The target is a xylose isomerase-like TIM barrel from the PVC group: MRRRDFLYRTTALLAATVIPSRFLAANSGKTLRVPLGLDGYSLRGMKWKATSLIKFAAEQKLDAVLLNGLNYFKSLEDSHLLSLKELANKANMRIYVGAGGICERSASFSNEHGDAKMLLAKGIHVAKTVGSPVVNVRIGSINDRYSEGGIESRIAESIKVLKALKSRALDAGVKFGFENHAGDLRSEEVLALIQEVGTDVCGSMLDPGNALWSMEDPMQHVQTLGPYAVCSSIRDYTVWQSAEGATFQWTAIGEGLMDAPAYVNHLATQCPGVPLFVETISNSQRPIPYLEDEFWEGFPNLKAKGIIGFLRLCRQGHAMDVDKPEAGADQDEFDQQHQRSQFLKSIAYLRKHCDAGLAQP

The starting design is a minibinder of 85 residues: SDNEEIENLLEEMEDLEQYLAKILENIKEEDYTAEYEVLKIMFRHAEKRFYKFAKEGKVTKEQLAKFLYLEERILELMEKIEKAM

Predicted structure:
């Protein structure tokens, strides 16, 4: 009661004397809203290309769509790219793009678009043409931590590619969004990479759900990289102790351990205007075998203080079942329905409990 | 480089020693079983990597002295923690 009386008096004085500069958005009593977006991978079972994803996002009244790979485009010709830009503009949406993996020694590297420099140059051009402020890139996956030279060798190779294309990205008005992907990098490793390339051209593609692969608390990951974020893509999760260490499972937002209001508030305050993309990859379990000695060969520089938050998170979580199709059901149809349901459930939670999105249904 | 890796290992050993000391200080107030098991694994891994460099003749006298000091400290802390558990 005394706090509420104090806040009421203070709020009334501020309302009488405070200019609306803190709330320049001119929203009717609404303040720091985060743009809400579709990460196209959420609906991967549909096998949709950019046009269909943009139309679906528009039907959901979303503010942005992330096409985090060149495979989302039927054509990379300028006429097609400009038509996508126009389609998104008509729906009051912005397109964000990624080029994918730029480390040629990663097993996940695709040479479909040439070598890493050719791929990145093409990604920069696509980003500029569709009006994306970023082109997202990554190394690969947790397997890269166990390759010759370890993750440090992969980081060094990736830095060389980024530096070679730095001037081109700056000229295009496009930043690199460096993603921690499938356990390849911890937040401190992404940060060091960003600082070496330069924060003028490189920021984080913040994917905190992937932090679990490398024994990092997703919220600690956000605290470290949030000030450098140029893009973000999230999902909820649970993680629990298991026989070989831990197991985690990603969930729809609102069904796991993530403090979604805290994440949304952090994004809104630290990197205003960066959309919150939802990437639901629910319904599969991932082992983290940290009780096995060989697992640590991928983490030669990891210190104890870097995993304590993860271990505490494992004590909070509980095992959950994987949703399965009914016997005899079509797997593709199940995946399509499940993925749509998990995505829609997640944006509903974010709208209701986090006040996310500029255009609310 | 090998020397950067050895220096990083020494830093890992310092971090392990400091966190084990913190666990011992608070052992009566919280359950540190999971953390302690992980720290034991990290310690064993750091020892294996350091002794590999030492066997290859890549460790200086100063680095070896520092490692052996930290190793002894860590083993003492681990013994006290196990007695207190």
């Amino acid at each position: 009661m005394r706090r509420r009386d104090f806040l009421y008096r203070t709020t009334a004085l501020l309302a009488a004397t405070v200019i609306p500069s803190r709330f320049l958005a001119a929203n009717s009593g609404k303040t720091l809203r985060v743009p809400l977006g579709l990460d196209g991978y959420s609906l991967r079972g549909m096998k949709w290309k950019a046009t269909s994803l943009i139309k679906f996002a528009a039907e959901q009244k979303l503010d942005a769509v992330l096409l985090n790979g060149l495979n989302y485009f039927k054509s990379l010709e300028d006429s097609h790219l400009l038509s996508l830009k126009e389609l998104a503009n008509k729906a009051n949406m912005r397109i964000y793009v990624g080029a994918g993996g730029i480390c040629e020694r990663s097993a996940s590297f695709s040479n479909e678009h040439g070598d890493a420099k050719m791929l990145l140059a093409k990604g920069i051009h696509v980003a500029k043409t569709v009006g994306s402020p970023v082109v997202n890139v990554r190394i690969g996956s947790i397997n890269d931590r166990y390759s010759e030279g370890g993750i440090e060798s992969r980081i060094a190779e990736s830095i060389k590619v980024l530096k070679a294309l730095k001037s081109r990205a700056l000229d295009a008005g496009v930043k690199f969004g460096f993603e921690n992907h499938a356990g390849d990098l911890r937040s401190e490793e992404v940060l060091a990479l960003i600082q070496e390339v330069g924060t003028d051209v490189c920021g984080s593609m913040l994917d905190p759900g992937n932090a679990l692969w490398s024994m990092e608390d997703p919220m600690q990951h956000v605290q470290t990289l949030g000030p450098y974020a140029v893009c973000s893509s999230i999902r909820d999760y649970t993680v629990w102790q298991s026989a070989e260490g831990a197991t985690f499972q990603w969930t729809a937002i609102g069904e796991g351990l993530m403090d979604a209001p805290a994440y949304v508030n952090h994004l809104a305050t630290q990197c205003p205007g960066v959309p919150l993309f939802v990437e639901t990859i629910s319904n599969s379990q991932r082992p983290i075998p940290y009780l096995e000695d060989e697992f640590w060969e991928g983490f030669p520089n990891l210190k104890a203080k870097g995993i304590i938050g993860f271990l505490r998170l494992c004590r909070q979580g509980h095992a959950m079942d994987v949703d399965k199709p009914e016997a005899g059901a079509d797997q593709d149809e199940f995946d399509q329905q499940h993925q749509r349901s998990q995505f829609l459930k997640s944006i509903a939670y974010l709208r209701k409990h986090c006040d996310a999105g500029l255009a609310q249904p | 480089s090998d020397n950067e890796e050895i220096e990083n290992l020494l830093e890992e050993m310092e971090d392990l020693e400091q966190y084990l000391a913190k666990i011992l200080e608070n052992i009566k107030e919280e359950d540190y079983t999971a953390e302690y098991e992980v720290l034991k694994i990290m310690f064993r891994h750091a020892e294996k990597r350091f002794y590999k460099f030492a066997k290859e003749g890549k460790v200086t006298k100063e680095q070896l002295a520092k490692f052996l000091y930290l190793e002894e400290r860590i083993l003492e802390l681990m013994e006290k923690i196990e007695k207190a558990m």

Two binder helices lie against a patch of target helices and loops, mostly between Tyr290 and Arg315, that mixes hydrophobic and charged side chains. Residues numbered above 200 always belong to the target, and all mutations are in the binder. Both the structures and the effects on binding are computed, and neither has been checked by experiment. Each round is compared with the baseline, the best design so far.

## Round 1: Position 12

Glu12, on the binder's first helix, rests against the target's Asn301. What does glutamine in place of Glu12 do?

Prediction: The variant ranks far better and becomes the baseline. Gln12 hydrogen-bonds to the backbone of Pro300 and Leu302. Its amide can donate hydrogen bonds to carbonyl oxygens, which a charged glutamate cannot, and this probably suits the target loop.

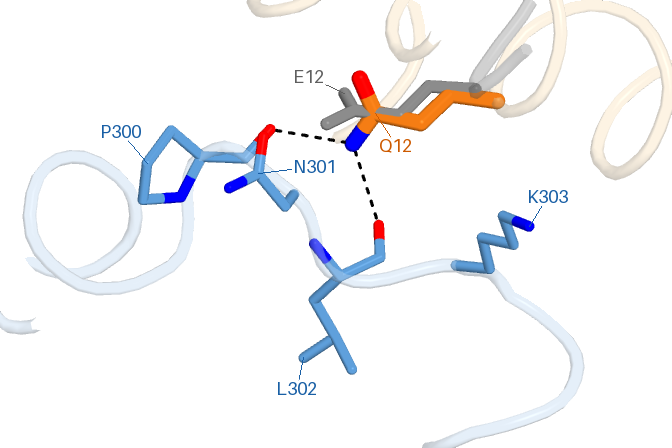
Glutamine in place of Glu12 near target Pro300, Asn301 and Leu302, with the old side chain gray, the new one orange and target residues blue. These views use one predicted model apiece and draw its polar contacts as dashes; the discussion ignores those that don't recur across predictions.

## Round 2: Positions 34 and 45

On the second helix, Ala34 only grazes Gln241, Leu311 and Arg315, while His45 lies against Asp293 and Trp296 and hydrogen-bonds to the Asp293 backbone. How does the design fare with asparagine in place of Ala34 and arginine in place of His45?

Prediction: The pair is expected to help, and both mutations are kept. Asn34 meets Gln241 and hydrogen-bonds to Tyr290. Arg45 retains the histidine's contacts and adds a salt bridge to Asp293. Elsewhere, binder Glu30 pairs with Arg315. Either mutation could account for the gain.

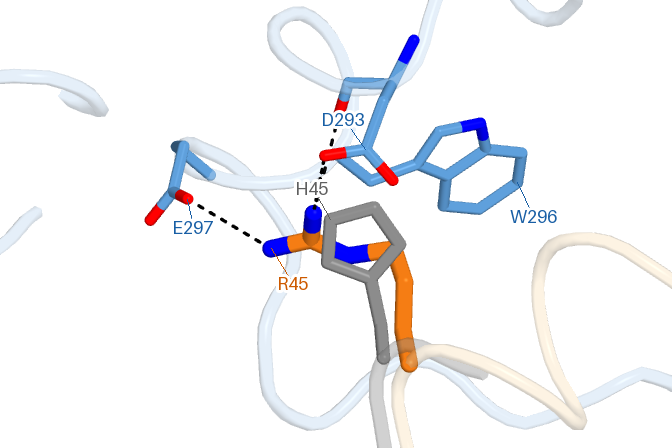
Arginine in place of His45, beside target Asp293, Trp296 and Glu297.

## Round 3: Positions 38 and 49

Also on the second helix, Val38 sits among Tyr290, Trp296 and Leu311, and Arg49 touches Pro300 and hydrogen-bonds to its backbone. What follows from methionine in place of Val38 and valine in place of Arg49?

Prediction: This combination ranks worse, so the baseline stands. Met38 additionally reaches Ile307, but Val49 has no lasting contact with the target. The lost hydrogen bond is a plausible cause, though this round cannot separate the two mutations.

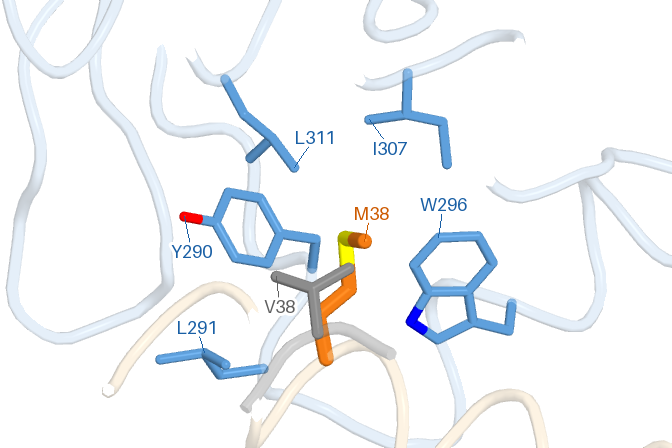
Methionine in place of Val38, among target Tyr290, Trp296, Ile307 and Leu311.

## Round 4: Position 15

Asp15, on the first helix, hydrogen-bonds to the backbone of Ala304 and Lys305. What is the effect of histidine in place of Asp15?

Prediction: The ranking hardly moves, and Asp15 stays. His15 leans on Lys303 and Lys305 without those hydrogen bonds, while binder Gln12 shifts its backbone bond from Pro300 to Ala304. The new contacts may roughly offset the lost ones.

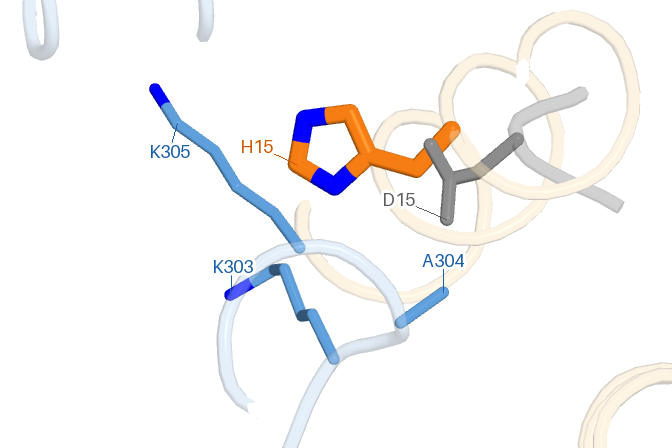
Histidine in place of Asp15, next to target Lys303, Ala304 and Lys305.

## Round 5: Position 4

Glu4, early in the first helix, makes no consistent contact with the target. How does histidine in place of Glu4 compare?

Prediction: It ranks about the same and is not adopted. His4 finds no stable partner either, so the position probably contributes little to the interface.

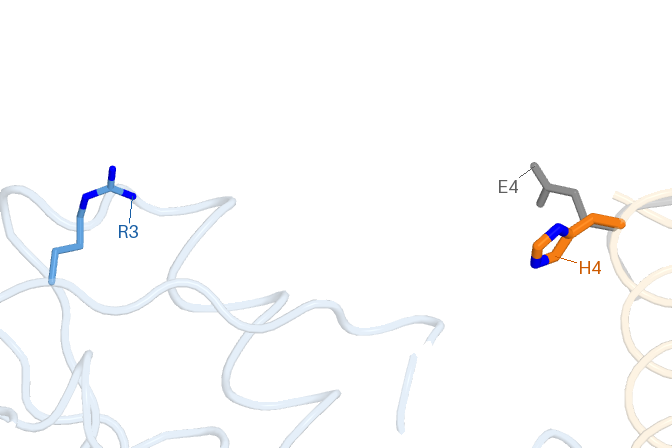
Histidine in place of Glu4, shown with the target's Arg3.

## Round 6: Position 34

The binder's Asn34 touches Gln241 and Tyr290, hydrogen-bonding to the latter. What happens with phenylalanine in place of Asn34?

Prediction: The mutation is expected to hurt, and Asn34 remains. The ring extends its contacts to Leu311, Cys314 and Arg315, but the Tyr290 hydrogen bond disappears, as does the salt bridge from binder Glu30 to Arg315. Extra packing apparently fails to repay these polar interactions.

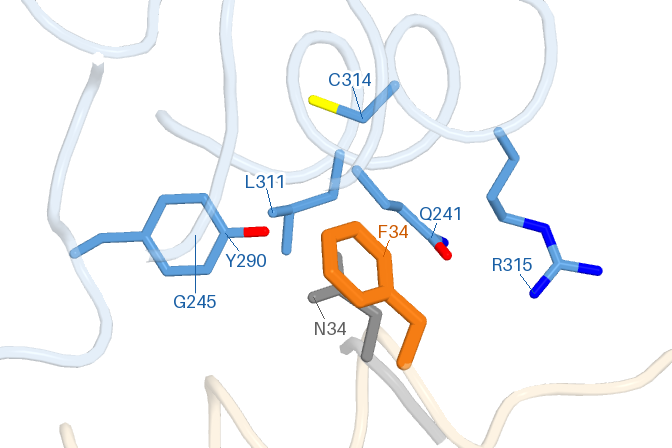
Phenylalanine in place of Asn34, with target Gln241, Tyr290, Leu311, Cys314 and Arg315.

## Round 7: Position 49

The binder's Arg49 lies against Pro300 and bonds to its backbone. What does valine in place of Arg49 do alone?

Prediction: The design ranks worse and is set aside. Val49 loses touch with the target, presumably because its side chain is short and has no hydrogen-bond donor. This could explain round 3, leaving the effect of Met38 unresolved.

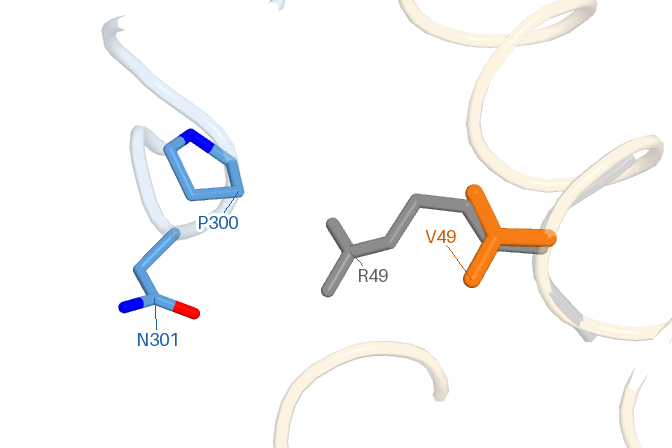
Valine in place of Arg49, shown with target Pro300 and Asn301.

## Round 8: Position 42

Met42, on the second helix, nestles among Trp296, Lys303, Ala304 and Ile307. How does glutamine in place of Met42 fare?

Prediction: It is expected to hurt greatly, so methionine stays. Gln42 gains a hydrogen bond to the Leu302 backbone but gives up the methionine's packing. A polar amide seems poorly matched to this largely hydrophobic pocket.

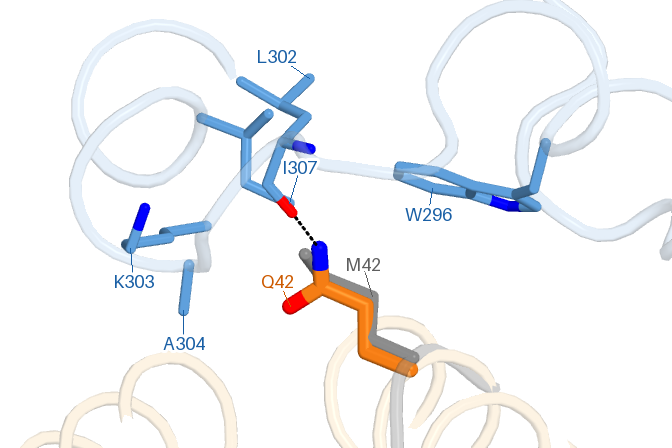
Glutamine in place of Met42, with target Trp296, Leu302, Ala304 and Ile307.

## Round 9: Position 35

Glu35, on the second helix, touches Leu311 and forms a salt bridge with Arg315. What comes of valine in place of Glu35?

Prediction: The variant ranks far worse and is dropped. Val35 still meets Leu311 but has no charge to offer Arg315. The missing salt bridge is the likely cause, perhaps compounded by valine's weaker tendency to form helices.

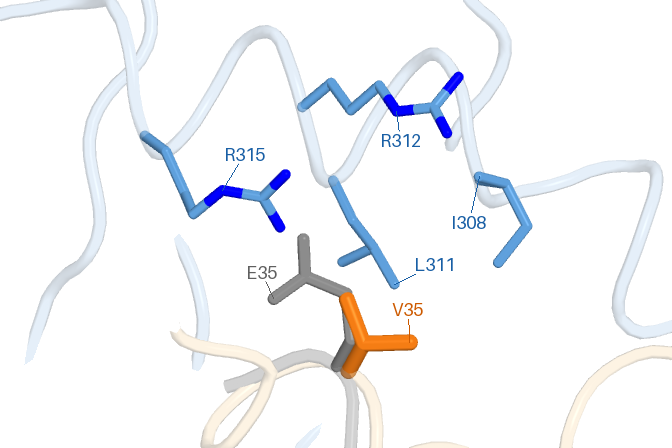
Valine in place of Glu35, near target Leu311 and Arg315.

## Round 10: Positions 34 and 45

In the baseline, Asn34 contacts Gln241 and bonds to Tyr290, while Arg45 rests on Trp296 and pairs with Asp293. What about histidine in place of Asn34 and asparagine in place of Arg45?

Prediction: Little change is expected, and the baseline holds. His34 preserves the Tyr290 hydrogen bond, whereas Asn45 only brushes Asp293 and Trp296. Either the Arg45 contacts matter little or His34 compensates for their loss.

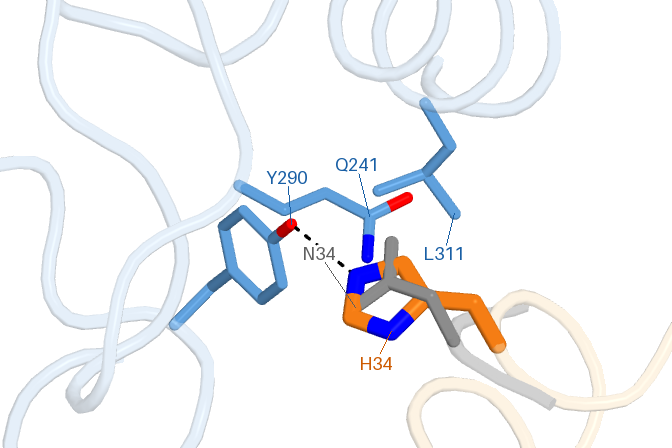
Histidine in place of Asn34, beside target Gln241, Tyr290 and Leu311.

## Round 11: Positions 8 and 11

On the first helix, Asn8 touches Asn301 and Glu11 forms a salt bridge with Lys303. Where does a design with serine in place of Asn8 and lysine in place of Glu11 rank?

Prediction: It ranks far worse, and neither mutation is kept. Both new residues scarcely reach those partners. Putting a positive charge near Lys303 probably turns attraction into repulsion, although the shorter Ser8 may share the blame.

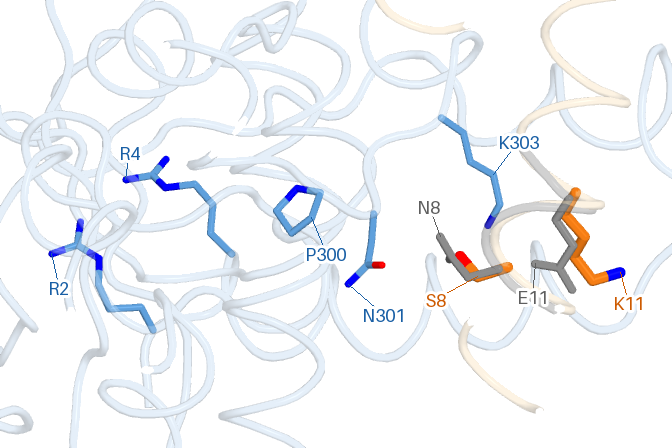
Serine in place of Asn8 and lysine in place of Glu11, with target Pro300, Asn301 and Lys303.

## Round 12: Position 35

The binder's Glu35 lies against Leu311 and pairs with Arg315. What does aspartate in place of Glu35 do?

Prediction: This mutation is expected to help and joins the baseline. Asp35 keeps both interactions and also presses against Arg315, as does Tyr32 in a binder loop. Taken with round 9, this suggests that the negative charge matters and that the shorter acid allows a closer fit.

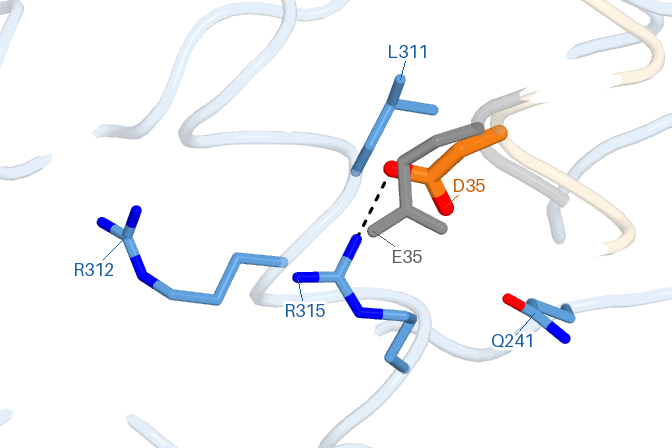
Aspartate in place of Glu35, near target Leu311, Arg312 and Arg315.

## Round 13: Position 42

The binder's Met42 still contacts Trp296, Lys303, Ala304 and Ile307. How does tryptophan in place of Met42 compare?

Prediction: It ranks far worse, and Met42 is retained. Trp42 keeps those partners and adds Leu302, so its own contacts do not explain the drop. Binder Val38 loses its packing against Leu311, and Asp35 against Arg315, hinting that the bulky ring displaces the helix.

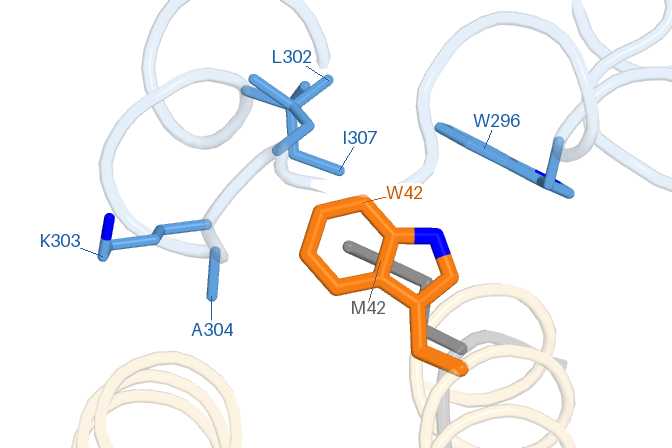
Tryptophan in place of Met42, among target Trp296, Leu302, Lys303, Ala304 and Ile307.

## What the target wants

The best design ranks far better than the start and carries Gln12, Asn34, Asp35 and Arg45: SDNEEIENLLEQMEDLEQYLAKILENIKEEDYTNDYEVLKIMFRRAEKRFYKFAKEGKVTKEQLAKFLYLEERILELMEKIEKAM

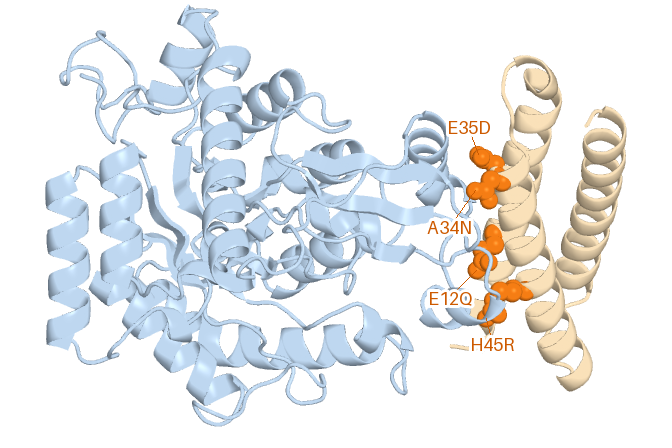
The final complex, with the target pale blue, the binder pale orange and side chains that differ from the start as orange spheres.

The predictions favor a hydrophobic center, with binder Val38, Ile41 and Met42 gathered around the target's Trp296. Flexible methionine suits position 42 far better than polar glutamine or bulky tryptophan.

Around that center, they favor hydrogen-bond donors at binder positions 12 and 49 for the Pro300 backbone, a hydrogen-bonding side chain at 34 for Tyr290, and an acid at 35, preferably aspartate, for Arg315. Asn8 and Glu11 are best kept, though they are only tested together. Positions 4 and 15 tolerate histidine, and the separate value of Arg45 is uncertain.

The changes to avoid, by these predictions, are a return to glutamate at 12, nonpolar replacements at 34, 35 or 49, and probably a positive charge facing Lys303.